Q: The target is a gammaproteobacterial bifunctional 5,10-methylene-tetrahydrofolate dehydrogenase/cyclohydrolase.

Target sequence: MAAKIISGTELSKQIKANLADKITHYIEQGKRAPGLAVILVGADPASQIYVGNKRKSCEEVGILSKSYDLPETTTQNELLAIIDQLNADKNIDGIFGATPLAKTN

Starting binder sequence: NEEEEKEKKRLVLEGPKLPPELEAKEFFELFGGPFIYKAEVDGKPYIFSLSFDPKTEEFEIKSLGEELPEELKEKIEELKEELKEKLKKQ

Predicted complex (target, then binder):
């Protein structure tokens, strides 16, 4: 085997380290830590695991996260109100969503 | 009122305002999405998501409600192409 194969775990650690370094440098310039809101609609177990992994990645790279666990019955208007609140929040730089299942069956 | 209708034809896109340091390939590879955006067309709100697929290096758009009007779709395609170009040069 002439080429080295980097495992998915090793690649993920390198990506996180690079991003963490950029974020550390950003904060050292006197900026606040970046913030992500994480919205989960419903209780799908796979989506809960996915969101949990993203929250861990935030912690590892220095991004502050704020979770919004919403009921499966959340309407589009209720979701819009939360999005409006988050877009007005000066500490939130992005909104991440796992499974927006607000549609009727 | 035509004057009210003309004012309502404005296209507004509201969503993440990531610092330039976070518009990096590493960020999209780690947090590929879906990222949630709000847009307004003629005063009517729309919600959509933007996801990055690292295998194809393409962005996928999905409406999270009503179908997106054509002029909004055109603006989103411009956003997708800008992001793709930015990531290719990293």
């Amino acid at each position: 085997m002439a080429a080295k194969i980097i495992s998915g775990t090793e690649l993920s650690k390198q990506i996180k380290a690079n991003l963490a370094d950029k974020i550390t440098h950003y904060i050292e310039q006197g900026k606040r830590a970046p913030g992500l809101a994480v919205i989960l609609v419903g209780a799908d177990p796979a989506s809960q695991i996915y969101v949990g992994n993203k929250r861990k990645s935030c912690e590892e790279v220095g991004i502050l996260s704020k979770s919004y666990d919403l009921p499966e019955t959340t309407t589009q208007n209720e979701l819009l109100a939360i999005i409006d609140q988050l877009n007005a929040d000066k500490n939130i730089d992005g909104i991440f969503g796992a499974t927006p299942l607000a549609k009727t069956n | 009122n035509e004057e009210e209708e003309k004012e309502k034809k404005r296209l507004v896109l509201e969503g993440p305002k990531l610092p330039p340091e976070l518009e990096a390939k590493e960020f999209f590879e780690l947090f590929g999405g879906p990222f949630i955006y709000k847009a307004e067309v003629d005063g009517k709100p729309y919600i959509f998501s933007l996801s990055f697929d690292p295998k194809t290096e393409e962005f996928e758009i999905k409406s999270l409600g009503e179908e997106l009007p054509e002029e909004l779709k055109e603006k989103i395609e411009e956003l997708k192409e800008e992001l793709k170009e930015k990531l290719k040069k990293q």

A: All structures and binding effects here are a model's predictions, not measurements.

Q: The first mutant carries Glu26→Arg and Glu29→Leu in the binder's second helix. Both glutamates touch target Ile15, and Glu26 also meets target Asn18 and Lys22. Is predicted binding increased, decreased or unchanged?

A: Decreased, by prediction. Leu29 still touches Ile15 and Arg26 hydrogen-bonds to Asn18, but the salt bridge to Lys22 disappears. A positive charge probably suits that lysine's neighborhood poorly.

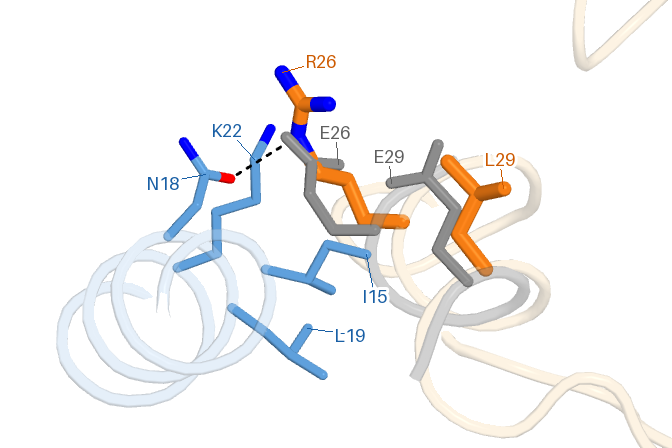
Glu26→Arg and Glu29→Leu beside target Ile15, Asn18 and Lys22, with old side chains gray, new ones orange and target residues blue. Each close-up shows one of several predicted models, with close polar atoms joined by dashes; the description keeps to bonds found in a majority of the models.

Q: Lys62→Glu and Leu64→Ile change a strand and the following loop, where neither residue steadily touches the target. What is expected relative to the parent sequence?

A: Likely improved, so this becomes the parent sequence. Ile64 reaches target Ala102, while Glu62 makes no lasting contact. The added packing may help, though neither mutation is tested alone.

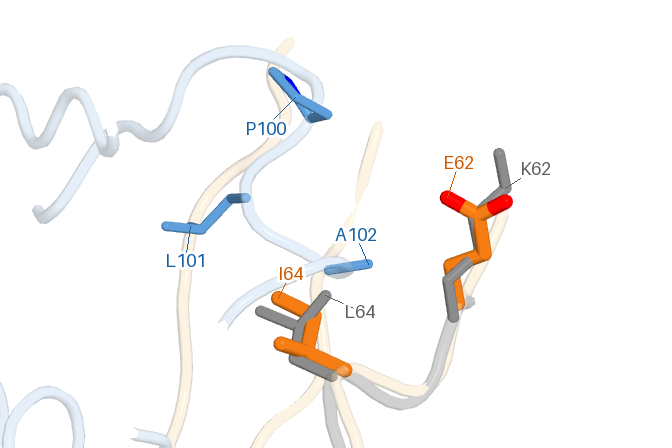
Leu64→Ile and Lys62→Glu, with target Pro100, Leu101 and Ala102.

Q: Phe35→Met and Lys38→Glu share the second strand. Phe35 rests on target Phe96; Lys38 touches target Leu80 and pairs with target Asp84. Beneficial, detrimental or neutral?

A: Predicted detrimental. Met35 only grazes Phe96, and Glu38 puts a negative charge beside Asp84. Lost aromatic packing and charge repulsion could both contribute.

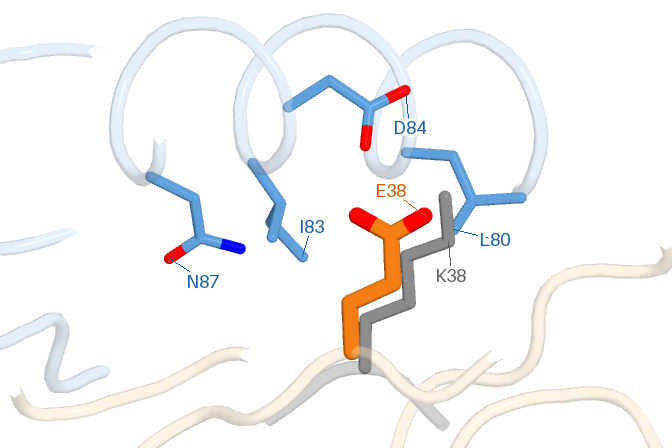
Lys38→Glu near target Leu80 and Asp84.

Q: How would you classify Glu21→Ala with Pro34→Ile, both in loops? Glu21 contacts target Tyr26 and Lys31, and binder Pro34 makes a backbone hydrogen bond with target Gly97.

A: Predicted binding decreases. Ile34 keeps that bond and adds target Ala98, but Ala21 cannot form the salt bridge to Lys31. Losing proline's rigidity may also matter.

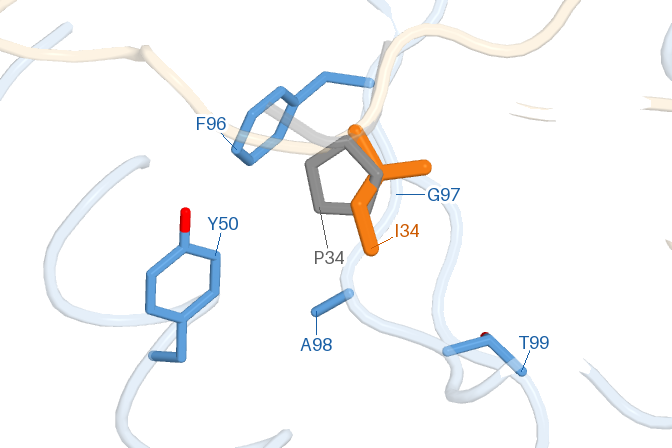
Pro34→Ile near target Phe96, Gly97 and Ala98.

Q: What is expected from the loop mutations Leu18→Ile and Gly33→Pro? Leu18 lies against target Asp93, and Gly33's backbone hydrogen-bonds to target Tyr50.

A: Binding is likely impaired. Both contacts survive, so they don't explain the result. The new residues may restrict how the loops bend.

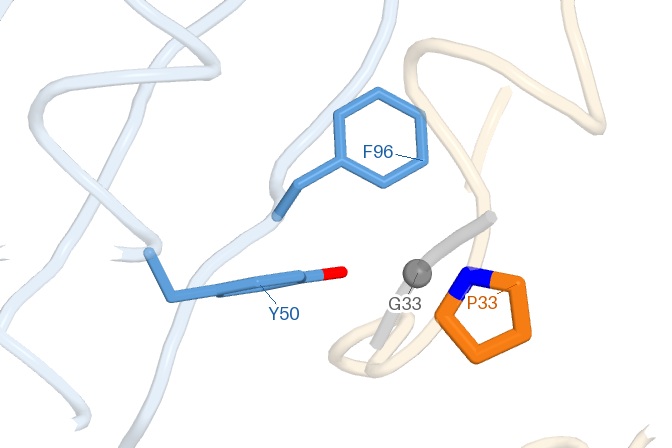
Gly33→Pro beside target Tyr50 and Phe96.

Q: Which label fits Ile64→Glu with Gly65→Asn? In this loop, Ile64 touches target Ala102 and Gly65 brushes target Gln76.

A: Neutral in the model, so the parent sequence stays. Glu64 meets target Pro100 and hydrogen-bonds to target Leu101's backbone, while Asn65 has no steady partner. Position 64 apparently need not be hydrophobic.

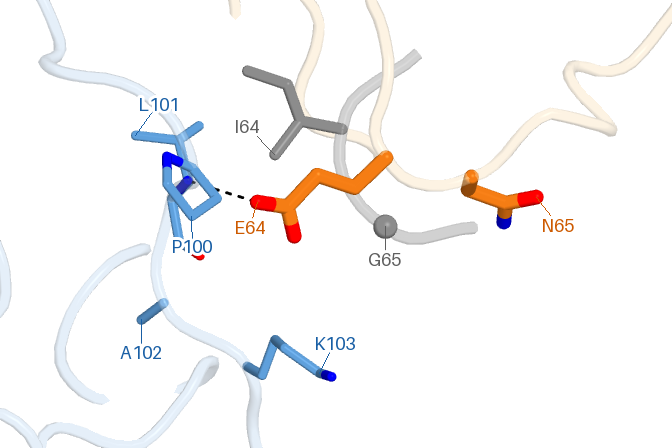
Ile64→Glu and Gly65→Asn near target Pro100, Leu101 and Ala102, with the old binder overlaid on the new pose.

Q: Consider Glu26→Asp, Glu29→Arg and Tyr37→Trp. Both helix glutamates touch target Ile15, Glu26 also contacts target Asn18 and Lys22, and strand residue Tyr37 has no steady partner. Does binding rise, fall or hold?

A: It is predicted to rise, and all three are carried forward. Asp26 and Arg29 touch Ile15, the Lys22 salt bridge is lost, and Trp37 makes no regular contact. Hydrogen bonds appear elsewhere, including binder Glu66 to target Gln76, but the local contacts offer no clear explanation.

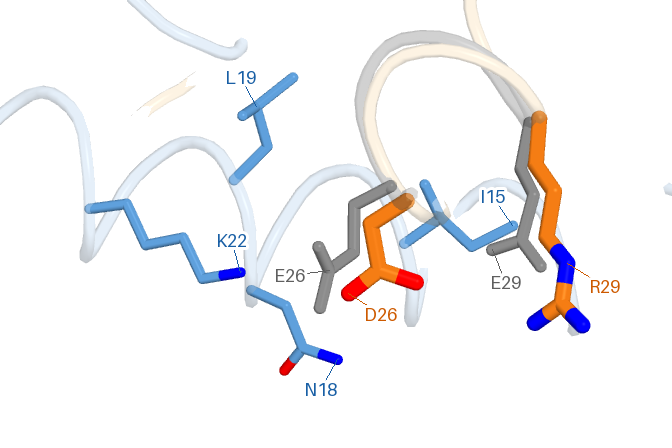
Glu26→Asp and Glu29→Arg beside target Ile15, Asn18 and Lys22.

Q: How should Glu14→Gln, Leu18→Glu and Gly65→Asn compare with the parent sequence? Glu14, in the first strand, hydrogen-bonds to target Asn87 near target Asp84. Leu18 touches target Asp93, and Gly65 skims target Gln76, Leu101 and Ala102.

A: Binding is likely much impaired. Gln14 touches Asn87 without the hydrogen bond, Glu18 leaves Asp93, and Asn65 meets Gln76 as binder Glu66 loses its bond there. Replacing leucine with an acid near Asp93 is a plausible cause.

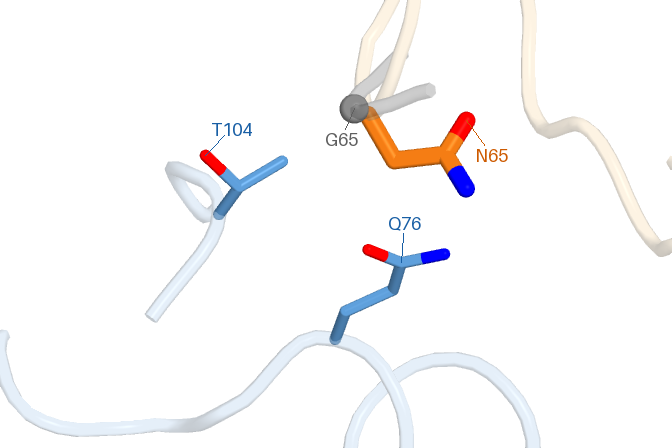
Gly65→Asn near target Gln76 and Thr104.

Q: Which label suits Leu18→Ala, Pro19→Glu and Pro45→Asp? Loop residues Leu18 and Pro19 touch target Asp93 and Tyr26 respectively, and Pro45, in the third strand, sits on target Leu80.

A: Strongly detrimental, by prediction. Ala18 loses its contact, Glu19 hardly reaches Tyr26, and Asp45 stays on Leu80 but lies near target Asp84. Weaker packing and repulsion probably add up.

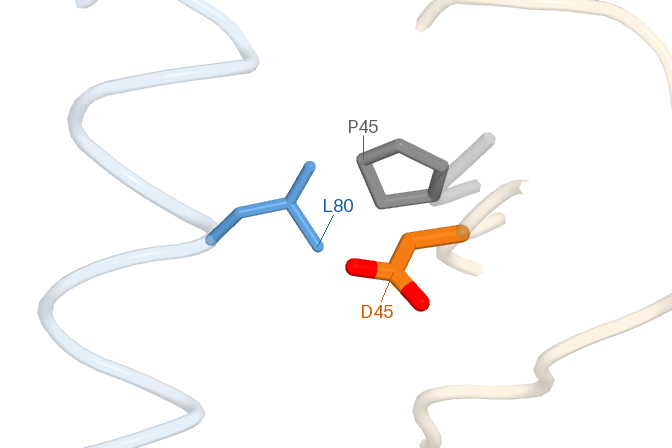
Pro45→Asp beside target Leu80.

Q: How would you classify Leu30→Phe with Pro34→Phe? Leu30, in the second helix, contacts target Lys16, Lys54 and Ser57; binder Pro34 contacts target Tyr50 and Gly97.

A: Computed binding decreases. Phe30 spreads onto target Ile15, Leu19 and Val61 but loses the backbone hydrogen bond to Lys54, and Phe34 trades Tyr50 for target Thr99. The rings may displace their neighbors, since binder Asp26 and Arg29 both leave Ile15.

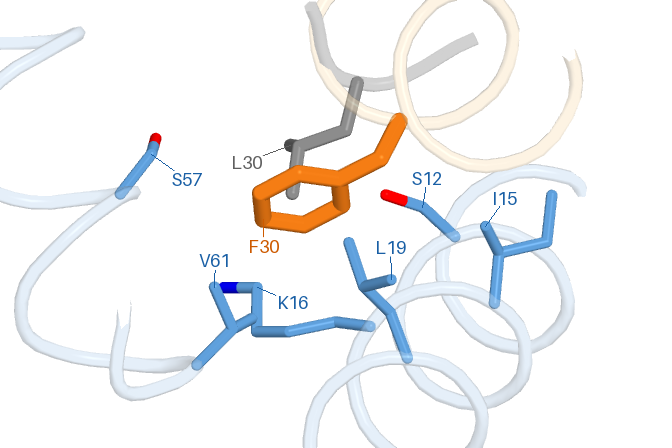
Leu30→Phe among target Ile15, Lys16, Leu19, Ser57 and Val61.

Q: What is expected from Glu14→Asn, Phe31→Met and Gly33→Tyr? Glu14 and Gly33 hydrogen-bond to target Asn87 and Tyr50 respectively. Loop residue Phe31 nestles among target Leu36, Ser57, Cys58, Val61, Ile63 and Phe96.

A: Likely comparable to the parent sequence, which is kept. Asn14 touches Asn87, Tyr33 loses Tyr50, and Met31 contacts target Lys54, Cys58 and Phe96. Methionine may fill this hydrophobic pocket adequately, and removing a charge near target Asp84 may offset the losses.

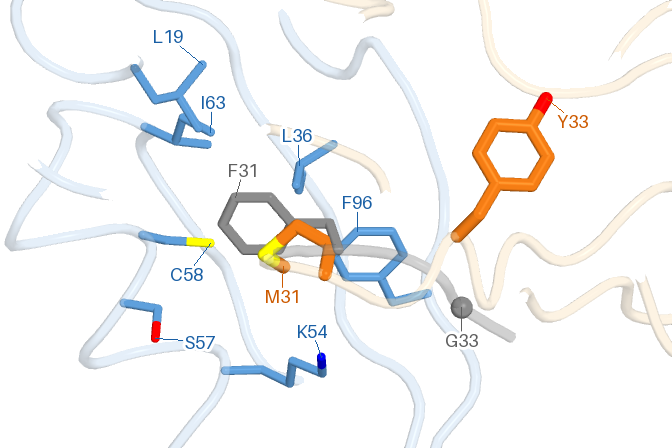
Phe31→Met and Gly33→Tyr, with target Leu36, Lys54, Cys58 and Phe96.

Q: Are Asp26→Glu and Gly32→His together beneficial, detrimental or neutral? Asp26 touches target Ile15, and loop residue Gly32 has no steady contact.

A: Predicted neutral, and neither is kept. Glu26 regains target Asn18 and the salt bridge to target Lys22, while His32 finds no partner. Either acid seems acceptable at position 26.

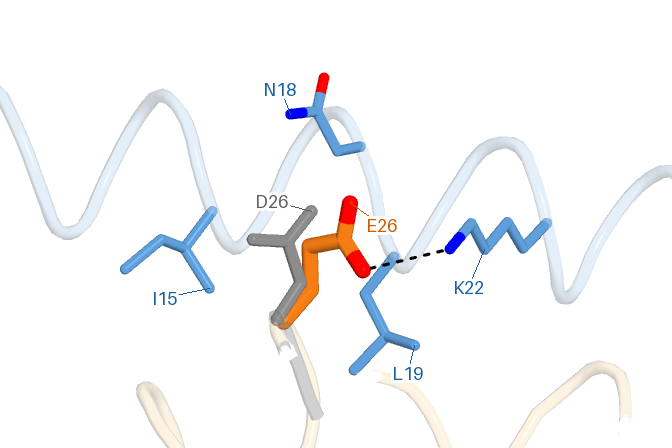
Asp26→Glu near target Ile15, Asn18 and Lys22.

Q: Do Leu18→Arg and Asp26→Thr raise, lower or preserve binding? The old residues touch target Asp93 and Ile15 respectively.

A: They are predicted to lower it. Arg18 only brushes Asp93 despite the opposite charge, Thr26 shifts to target Leu19, and binder Pro19 leaves target Tyr26. The loop may sit less well without leucine, and threonine cannot complement target Lys22's charge.

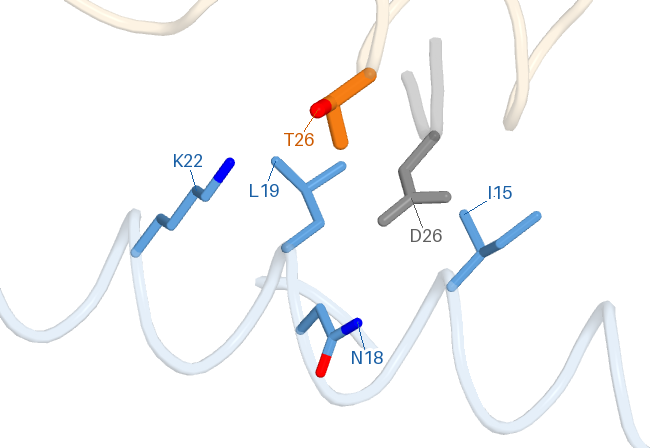
Asp26→Thr near target Ile15, Leu19 and Lys22.

Q: How should Arg29→Gln with Ile61→Ser compare? Arg29 rests on target Ile15; Ile61, in the fourth strand, has no lasting target contact.

A: Likely improved, making this the parent sequence. Gln29 keeps Ile15, Ser61 finds no partner, and binder Asp26 leaves Ile15 and gains a salt bridge with target Lys22. Removing a nearby positive charge might free Asp26, though Ser61 could contribute indirectly.

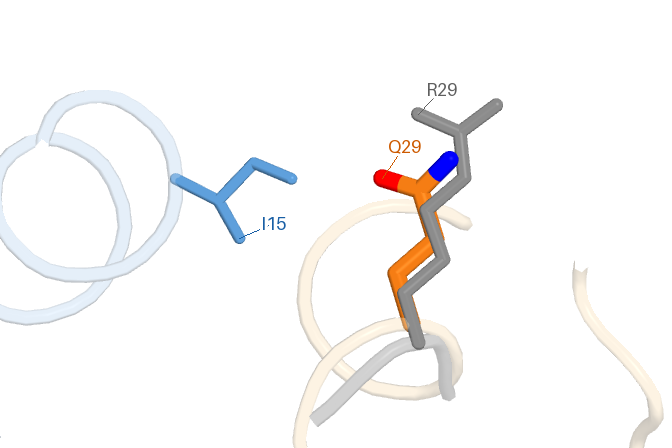
Arg29→Gln beside target Ile15.

Q: Which label fits Asp26→Leu with Pro45→Ser? Asp26 now hydrogen-bonds to target Asn18 and pairs with target Lys22, while Pro45 touches target Leu80.

A: Detrimental in the model. The new residues touch the same partners, but leucine makes neither polar bond, and binder Phe31 loses target Leu19, Val61 and Phe96. The missing acid may matter, as may serine's poorer match to leucine.

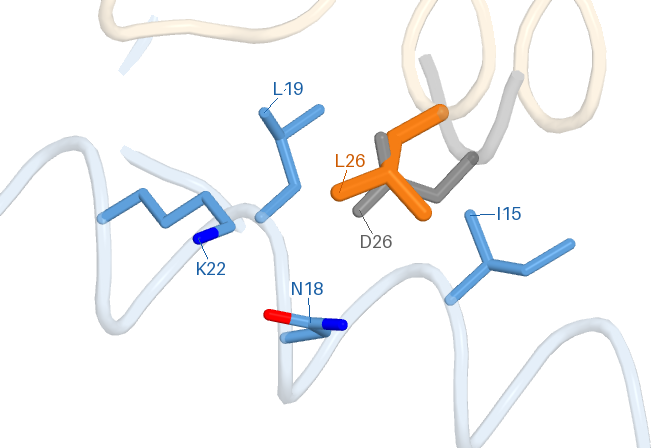
Asp26→Leu beside target Asn18 and Lys22.

Q: How would you classify Leu18→Val with Leu30→Tyr? Leu18 now just skims target Asp93, and Leu30 touches target Lys16 and hydrogen-bonds through its backbone to target Lys54.

A: Predicted binding decreases. Val18 has no steady contact. Tyr30 covers target Ile15, Lys16, Leu19, Ser57 and Val61, while binder Phe31 loses Leu19 and Val61. The larger ring probably competes with its neighbor for space.

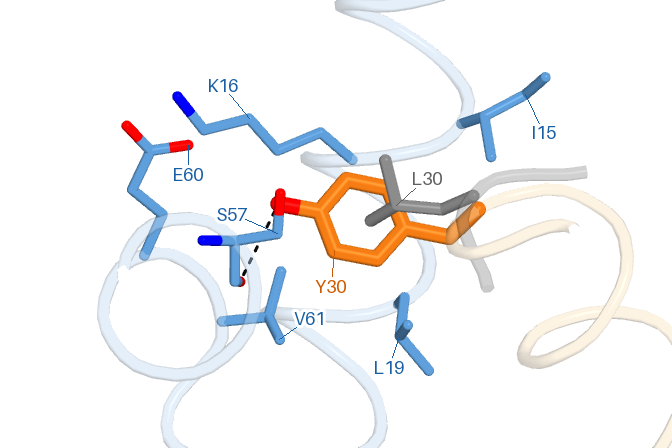
Leu30→Tyr among target Ile15, Leu19, Ser57 and Val61.

Q: Which design is best overall?

A: The Arg29→Gln, Ile61→Ser mutant, with a confidently modelled interface and far better predicted binding than the start. Its net mutations are Glu26→Asp, Glu29→Gln, Tyr37→Trp, Ile61→Ser, Lys62→Glu and Leu64→Ile.

Final sequence: NEEEEKEKKRLVLEGPKLPPELEAKDFFQLFGGPFIWKAEVDGKPYIFSLSFDPKTEEFESESIGEELPEELKEKIEELKEELKEKLKKQ

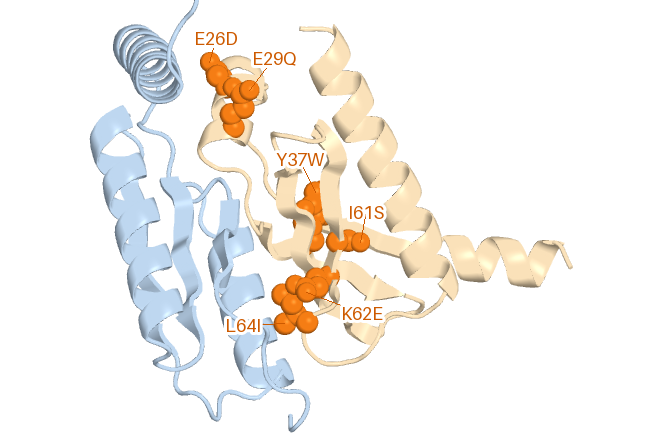
The final complex, with the target pale blue, the binder pale orange and side chains that differ from the start as orange spheres.

Q: What does this target want from a binder?

A: The predictions favor a hydrophobic core: binder Phe31, or possibly methionine, in the pocket around target Cys58 and Phe96, Phe35 on Phe96, and Ile36, Pro45 and Ile47 against the patch containing target Leu80 and Ile83. Backbone hydrogen bonds join binder positions 17, 34 and 36 to target Asp93, Gly97 and Ile95.

Around that core, they favor an acid at binder position 26 near target Lys22, Glu21 facing target Lys31, Lys38 facing target Asp84, and Gln29 on target Ile15. They also favor keeping the binder's Leu18, Leu30 and prolines 19, 34 and 45. They disfavor aromatic rings at position 30 and new acids near target Asp84 or Asp93. Because every mutant combines mutations, each single-position preference remains an inference.